The target was a type II toxin-antitoxin system toxin of the RelE/ParE family, from the Rhizobium/Agrobacterium group, and the sequence may represent a single domain. The site was a largely helical surface, bordered by a strand and a loop, where hydrophobic side chains lay among charged ones.

Target sequence: MGKTADLPAKSTGNPSSTICAAAFKPVGEYRLRPAAEQDLREIWAYGTQRWSHEQAERYLNLLFDKFEEIAAFPDSGEDVSWIKRDYRRRRVGVHMIFYRKLDLAIIDIIRVLHERMDVERQLD

Starting binder, a 116-residue nanobody: EVQLVESGGGLVQAGGSLRLFCAASGFTVSDYTMAWLRQAPGKRREWVALIFSTGITIYADSVKDRFTISRDNAKNTVSLQMNSLKPEDTAIYFCARRGSARRGLWGQGTQVTVSS

Modelled complex:
Amino acid sequence: MGKTADLPAKSTGNPSSTICAAAFKPVGEYRLRPAAEQDLREIWAYGTQRWSHEQAERYLNLLFDKFEEIAAFPDSGEDVSWIKRDYRRRRVGVHMIFYRKLDLAIIDIIRVLHERMDVERQLD
Amino acid sequence: EVQLVESGGGLVQAGGSLRLFCAASGFTVSDYTMAWLRQAPGKRREWVALIFSTGITIYADSVKDRFTISRDNAKNTVSLQMNSLKPEDTAIYFCARRGSARRGLWGQGTQVTVSS
């Protein structure tokens, strides 16, 4: 089994600037809002109905991998503050992950919505 | 220190039951999405069951209605009740935590062997 344990990836910088940058950058985490957890439950239910079991599993894992990537790089998503203040979004497959930063180290995953959904009615 | 330790594996006849346990330290299991995965010889690691912080659960189709993931917040453990076991359930089972930019945390695994 491949453990996807932390690579001992340490520095995010070069030798001369590593001390300050690395020392002040916390490890990112994310939390799923209850509505986002429900979104994932529904995506799983849809996927098992429309795809093979293997495809549904692969897609769910892709979503979780993307949450981890967002937690590592919070500014990587598109700024969508015009929809709701401090919101960002990131595409995965046919879904959009909406999130915001709660503080220095924590990402709040707000919703995971199909790309064709009416975003304004779905976001609180 | 953050740590996951699985236990409860063993040898069981087809049709039998086992209960796996995952003891967590260094964090509160109810704050995270927790999962069980398994890897059979010669196969890719596959997802088995998942429990969200709200308590919502999701199961792989191959184990649905036979396995139950649960957690005991007082003991800070996650468990997997496995009923109606089949030889194809033979695998090393891993407990995992999601929710960090670091790749998932998991333990060393516990072997489950189901004989026909």

Residues were numbered sequentially along each chain, without an antibody numbering scheme. All structures and outcomes were computed, and none was measured.

In the starting model, binder CDR2 lay against target Leu32, Pro34, Glu37, Leu40, Arg41, Trp44 and Phe64, while framework Trp47 met target Trp44, Glu57 and Leu60. CDR3 ran along target residues 27 to 30 and reached Phe64, Asp65, Glu68, Ala71 and Ala72. Each mutant was made from, and compared with, the best design so far, termed the reference. All edits were in the binder.

With p.Tyr32Phe in CDR1 and p.Ser53Val in CDR2 installed, the nanobody was predicted to be a superior binder. Tyr32 had hydrogen-bonded to target Glu29, whereas Phe32 rested against it. Ser53 had bonded to target Glu37 through backbone and side chain, and Val53 kept only the backbone bond. The two hydroxyls were apparently dispensable, but the contacts did not explain the gain, and neither edit could be credited alone. This mutant became the reference.

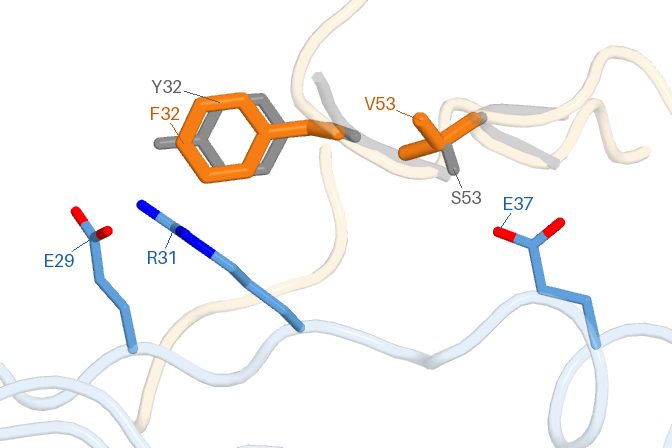
Binder edits p.Tyr32Phe and p.Ser53Val near target Glu29, Arg31 and Glu37, with old side chains gray, new ones orange and target residues blue. Only one of the repeated predictions is pictured each time, with dashes for its possible hydrogen bonds; only those that persist from model to model count as bonds in the text.

For p.Gly99Leu in CDR3, the predicted binding outlook was negative. Gly99 had paired its backbone with that of target Tyr30. Leu99 instead leaned on target Phe64, and the binder shifted. Binder Ala101 lost its backbone bond and packing with target Gly28, and binder Arg98 left Phe64. New contacts from binder Arg98 to target Glu29 and Glu68, and from binder Ser100 to target Asp65, apparently did not make up for the lost backbone pairing.

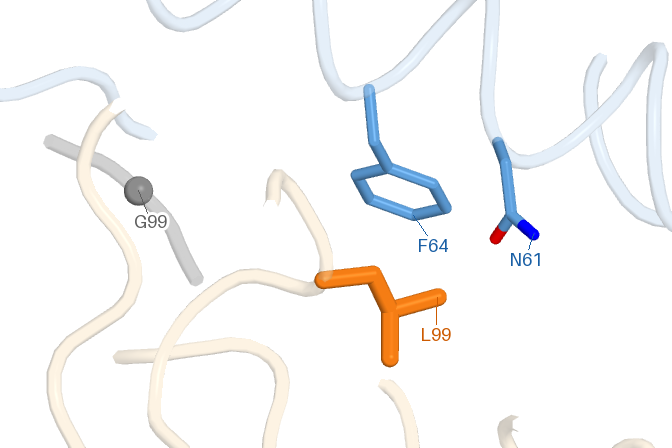
The p.Gly99Leu edit beside target Asn61 and Phe64, with the old binder laid onto the new pose.

Computed against the reference, p.Thr54Lys in CDR2 was strongly negative for binding. Thr54 had nestled against target Pro34 and Glu37, hydrogen-bonding to the glutamate through backbone and side chain. Lys54 merely lay against Glu37 in a shifted pose, although binder Arg98 gained a salt bridge to target Asp65. A short hydroxyl-bearing side chain seemed to suit this spot better than a long one of complementary charge.

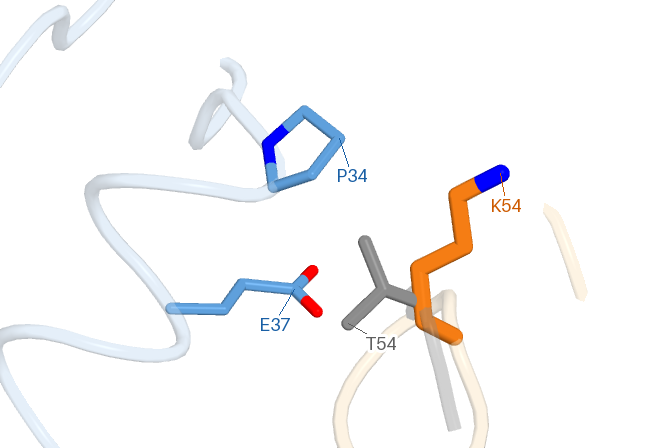
The p.Thr54Lys edit beside target Pro34 and Glu37.

For the mutant combining p.Thr54Lys with p.Arg103Leu in CDR3, predicted affinity declined sharply. Arg103 had only grazed target Glu68, while Thr54 had engaged target Pro34 and Glu37. The mutant could not be placed reliably, so no new contacts could be assigned. Since p.Thr54Lys was already very unfavorable alone, the effect of p.Arg103Leu remained unknown.

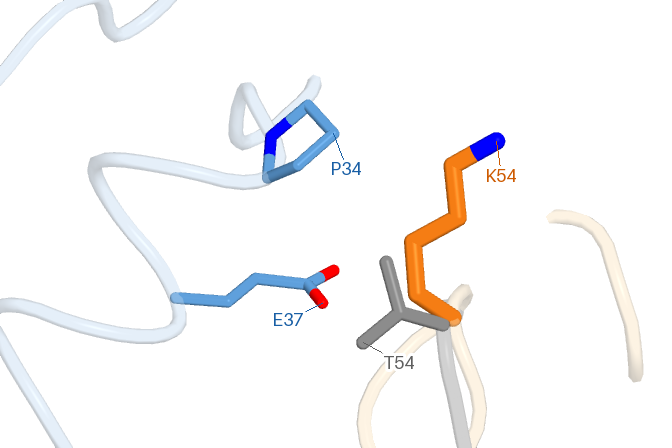
The p.Thr54Lys edit near target Pro34 and Glu37, with the double mutant laid onto the earlier design's pose.

With p.Arg102Ile installed in CDR3, the model indicated an inferior binder. Arg102 had made only glancing contact with target Val27 and Glu68, and Ile102 settled against Val27. The added hydrophobic contact did not explain the decline. A flexible, charged side chain may have been better suited to this lightly engaged position.

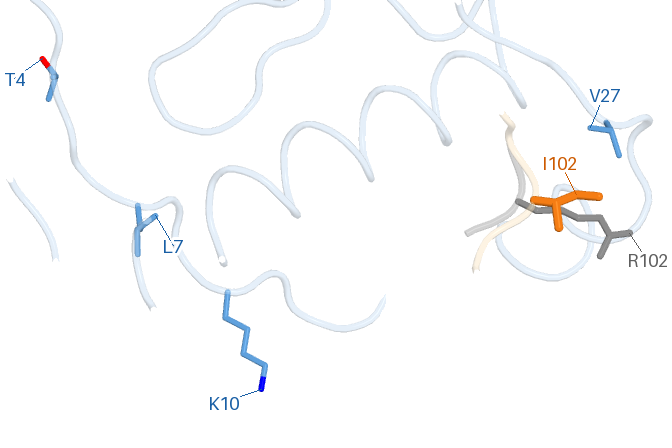
The p.Arg102Ile edit with target Thr4, Leu7, Lys10 and Val27.

The computed outlook for p.Leu50Trp in CDR2 was neutral. Leu50 had contacted target Phe64, whereas the larger indole lay against target Leu60 and Asn61, and the pose moved. Binder Trp47 gave up target Trp44 and Glu57 for packing and a hydrogen bond with Asn61, and binder Arg98 gained a salt bridge to target Asp65. Gains and losses appeared to cancel, and the reference was retained.

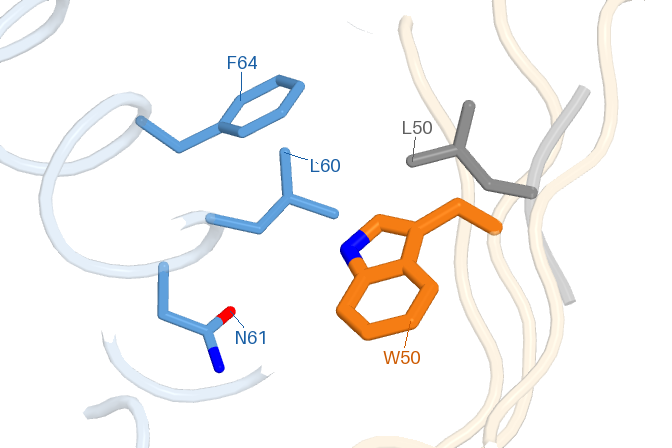
The p.Leu50Trp edit with target Leu60, Asn61 and Phe64.

Relative to the reference, p.Ile58Pro in CDR2 was computed to be highly unfavorable for binding. Ile58 had lain across target Arg41 and Trp44, but Pro58 met only target Leu60. The binder moved, and its Phe52 lost contact with target Leu32. Proline probably lacked the reach to cover the same surface and, having no amide hydrogen, may also have disturbed the binder's strand.

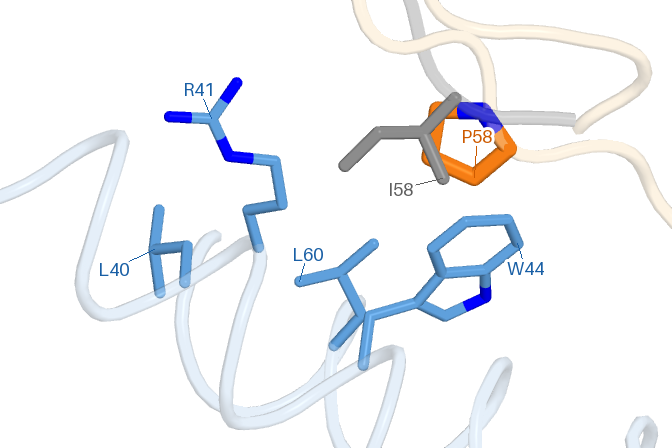
The p.Ile58Pro edit with target Leu40, Arg41, Trp44 and Leu60.

For the p.Gly104Arg mutant, in CDR3, modelled affinity improved. Gly104 had scarcely reached target Glu68, whereas Arg104 formed salt bridges with both Asp65 and Glu68. These acids lay about one helical turn apart, an arrangement well suited to a long side chain with a guanidinium tip, and the pairing probably accounted for the gain. The edit was carried forward into the reference.

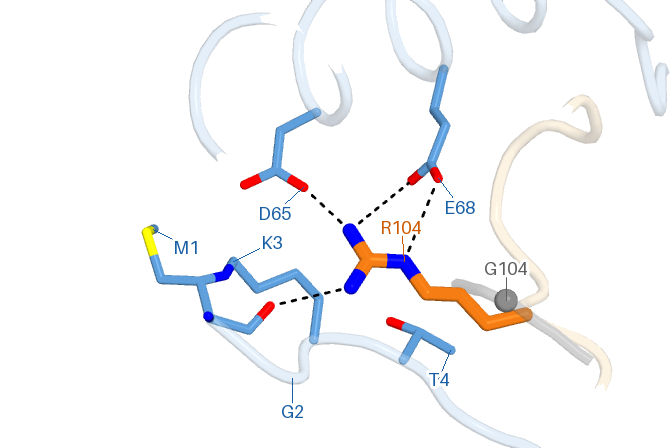
The p.Gly104Arg edit with target Asp65, Glu68 and Met1 to Thr4, with the old binder laid onto the new pose.

With p.Ile58Leu installed, the nanobody was expected to be an equivalent binder. Leu58 covered target Arg41 and Trp44 just as Ile58 had. Taken with the proline result, this suggested that the position needed aliphatic bulk but was indifferent to where the side chain branched. Ile58 was kept.

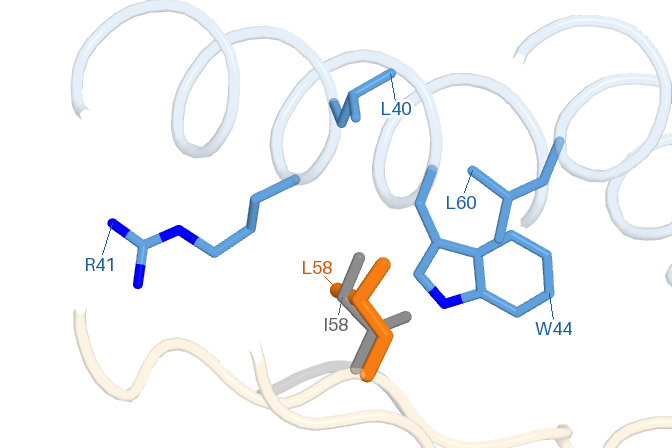
The p.Ile58Leu edit with target Leu40, Arg41, Trp44 and Leu60.

For p.Gly99His, the predicted outlook was strongly negative. His99 lay against target Tyr30 and hydrogen-bonded to its backbone, but the main-chain pairing made by Gly99 was gone and the pose shifted. A bond from a side chain seemed a poor substitute for close approach of the two backbones.

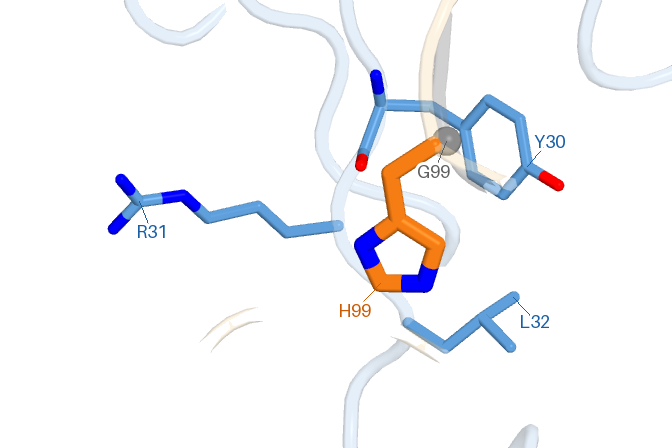
The p.Gly99His edit with target Tyr30, Arg31 and Leu32.

Computed against the reference, p.Gly99Arg was markedly detrimental to binding. Arg99 formed a salt bridge with target Glu29 in place of the glycine's backbone bonds to Tyr30, and binder Thr33 lost contact with target Phe64. Even a favorable charge pair apparently could not repay the loss at Tyr30.

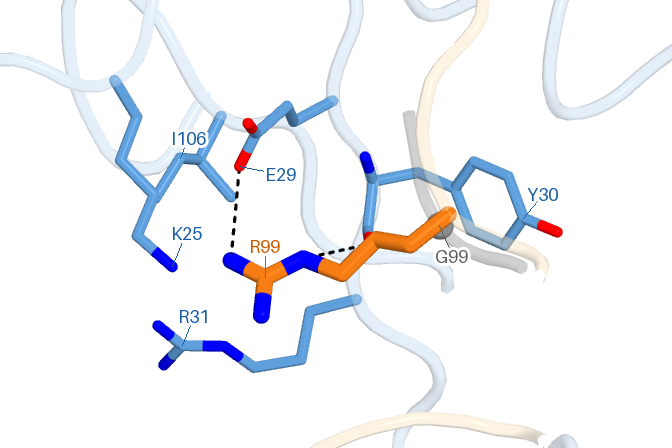
The p.Gly99Arg edit with target Lys25, Glu29, Tyr30, Arg31 and Ile106.

For the p.Gly99Trp mutant, predicted affinity fell steeply. In a displaced pose, Trp99 lay against target Leu60, Asn61 and Phe64 and hydrogen-bonded to Asn61. The bonds to target Tyr30 disappeared, binder Ala101 came away from target Gly28, and binder Thr33 left Phe64. All four replacements of Gly99 had broken the backbone pairing with Tyr30, suggesting that it depended on glycine's small size or conformational freedom.

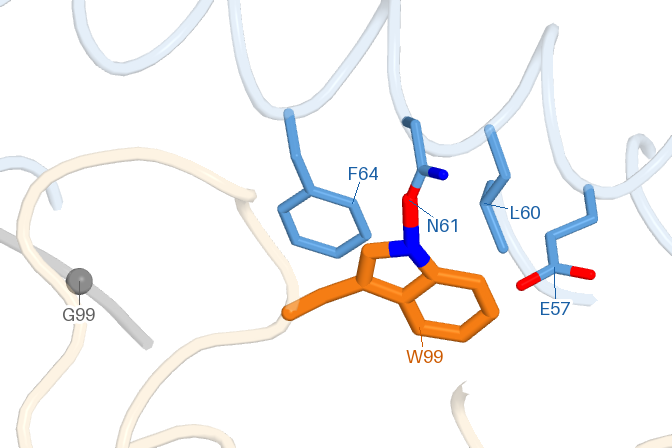
The p.Gly99Trp edit with target Glu57, Leu60, Asn61 and Phe64, with the old binder laid onto the new pose.

With p.Tyr59Ala installed in CDR2, the model indicated a comparable binder. Tyrosine and alanine alike only brushed target Trp44, so the ring seemed to contribute little. Binder Thr33 lost its contact with target Phe64, and binder Gly99 lost a hydrogen bond to target Tyr30 while retaining the main-chain pairing. The reference was unchanged.

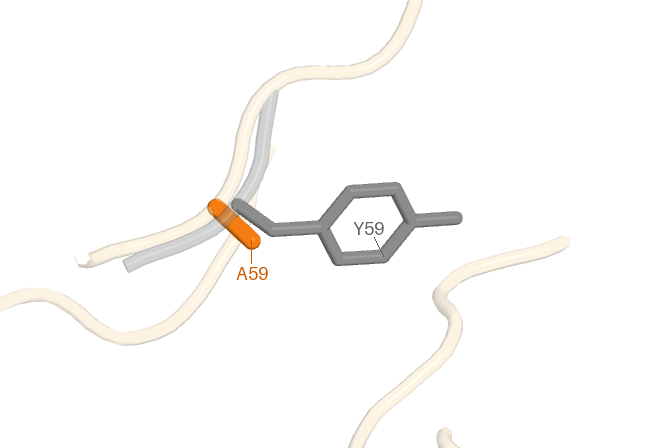
The p.Tyr59Ala edit, with no target residue close enough to be drawn.

The predicted binding outlook for p.Arg98Tyr in CDR3 was positive. Arg98 had lain against target Phe64 and formed a salt bridge with Glu68. Tyr98 kept only the Phe64 contact, the pose shifted, and binder Thr33 lost touch with Phe64. An aromatic ring may have been the better partner for phenylalanine, with binder Arg104 already serving the nearby acids, although the contacts alone did not establish this. The mutant became the reference.

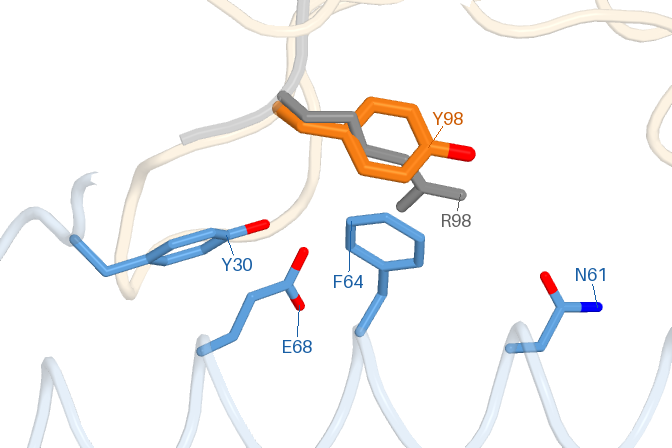
The p.Arg98Tyr edit with target Tyr30, Asn61, Phe64 and Glu68.

Computed against this reference, p.Val53Ala together with p.Arg104Met was negative for binding. Ala53 preserved the backbone bond that Val53 had made to target Glu37. The uncharged Met104 lost the salt bridges to target Asp65 and Glu68 and only skimmed the latter. That loss was the likelier cause, given the earlier gain from Arg104, but the two edits were not separated.

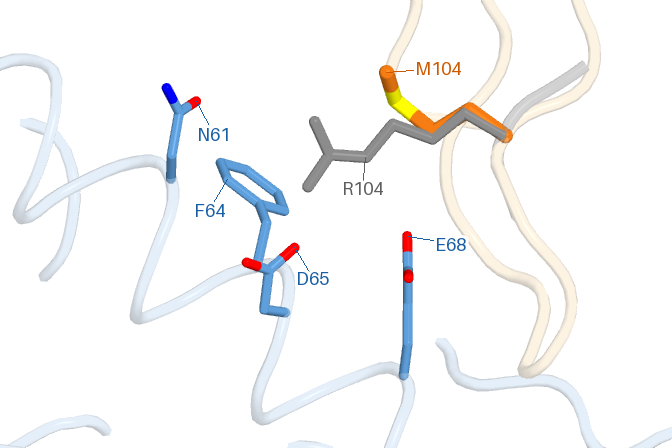
The p.Arg104Met edit with target Asn61, Phe64, Asp65 and Glu68.

For the p.Arg102Lys mutant, expected affinity held steady. Arg102 rested on target Val27 in the reference, whereas Lys102 made no persistent contact with the target. Lysine was thus tolerated without touching Val27 while isoleucine had been unfavorable despite touching it, suggesting that charge or flexibility mattered more than this contact. Arg102 was kept.

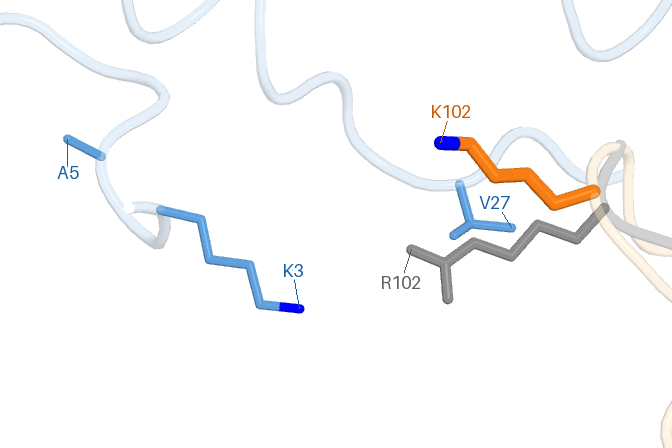
The p.Arg102Lys edit with target Lys3, Ala5 and Val27.

With p.Tyr59Val installed, the nanobody was predicted to bind about as well as the reference. Tyr59 made a backbone hydrogen bond to target Trp44 in this reference, and Val59 had only marginal contact with that residue. As with alanine, the side chain appeared to matter little, and the edit was not adopted.

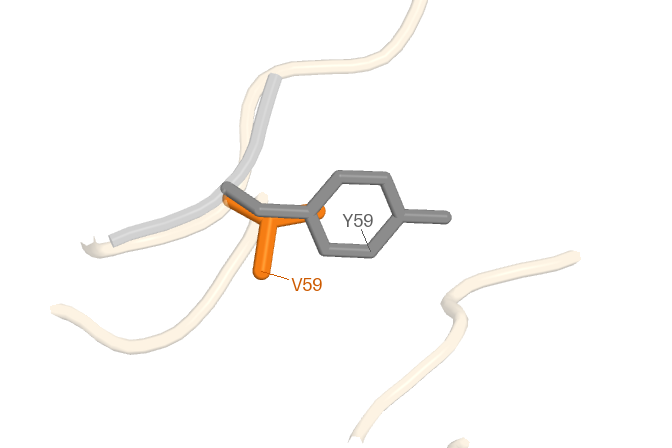
The p.Tyr59Val edit, with no target residue close enough to be drawn.

The best design overall carried p.Tyr32Phe, p.Ser53Val, p.Arg98Tyr and p.Gly104Arg. It was predicted to bind far better than the starting nanobody, and its interface was modelled with confidence.

Final sequence: EVQLVESGGGLVQAGGSLRLFCAASGFTVSDFTMAWLRQAPGKRREWVALIFVTGITIYADSVKDRFTISRDNAKNTVSLQMNSLKPEDTAIYFCARYGSARRRLWGQGTQVTVSS

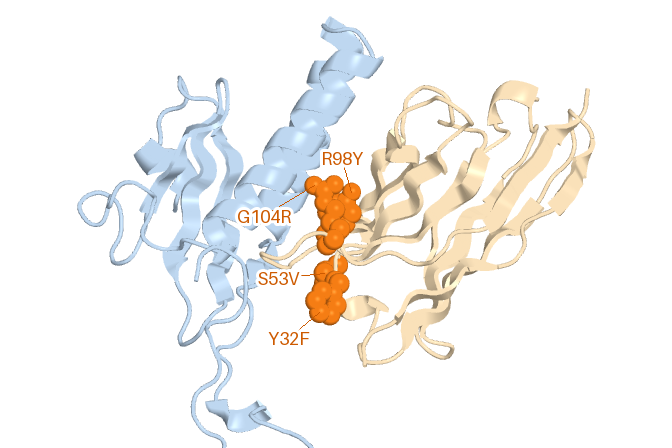
The final complex, with the target pale blue, the binder pale orange and side chains differing from the start shown as orange spheres.

Overall, the predictions favored a binder that paired its CDR3 backbone with target Gly28 and Tyr30, through Ala101 and a glycine at position 99. They favored a short, hydrogen-bonding threonine at binder position 54 for target Pro34 and Glu37, and isoleucine or leucine at 58 for target Arg41 and Trp44. Target Phe64 was best served by tyrosine at 98, alongside binder Leu50 and Phe52, and target Asp65 and Glu68 by arginine at 104. Binder Trp47 and Phe52 contributed broad packing but were not varied, and Phe32 and Val53 were supported only as a pair.

Binder position 59 tolerated smaller side chains, 50 tolerated tryptophan, and 102 accepted either arginine or lysine. The predictions disfavored bulk at 99, lysine at 54, proline at 58, isoleucine at 102 and probably loss of charge at 104. In these models, new side-chain contacts did not compensate for breaking the backbone pairing with the target's strand.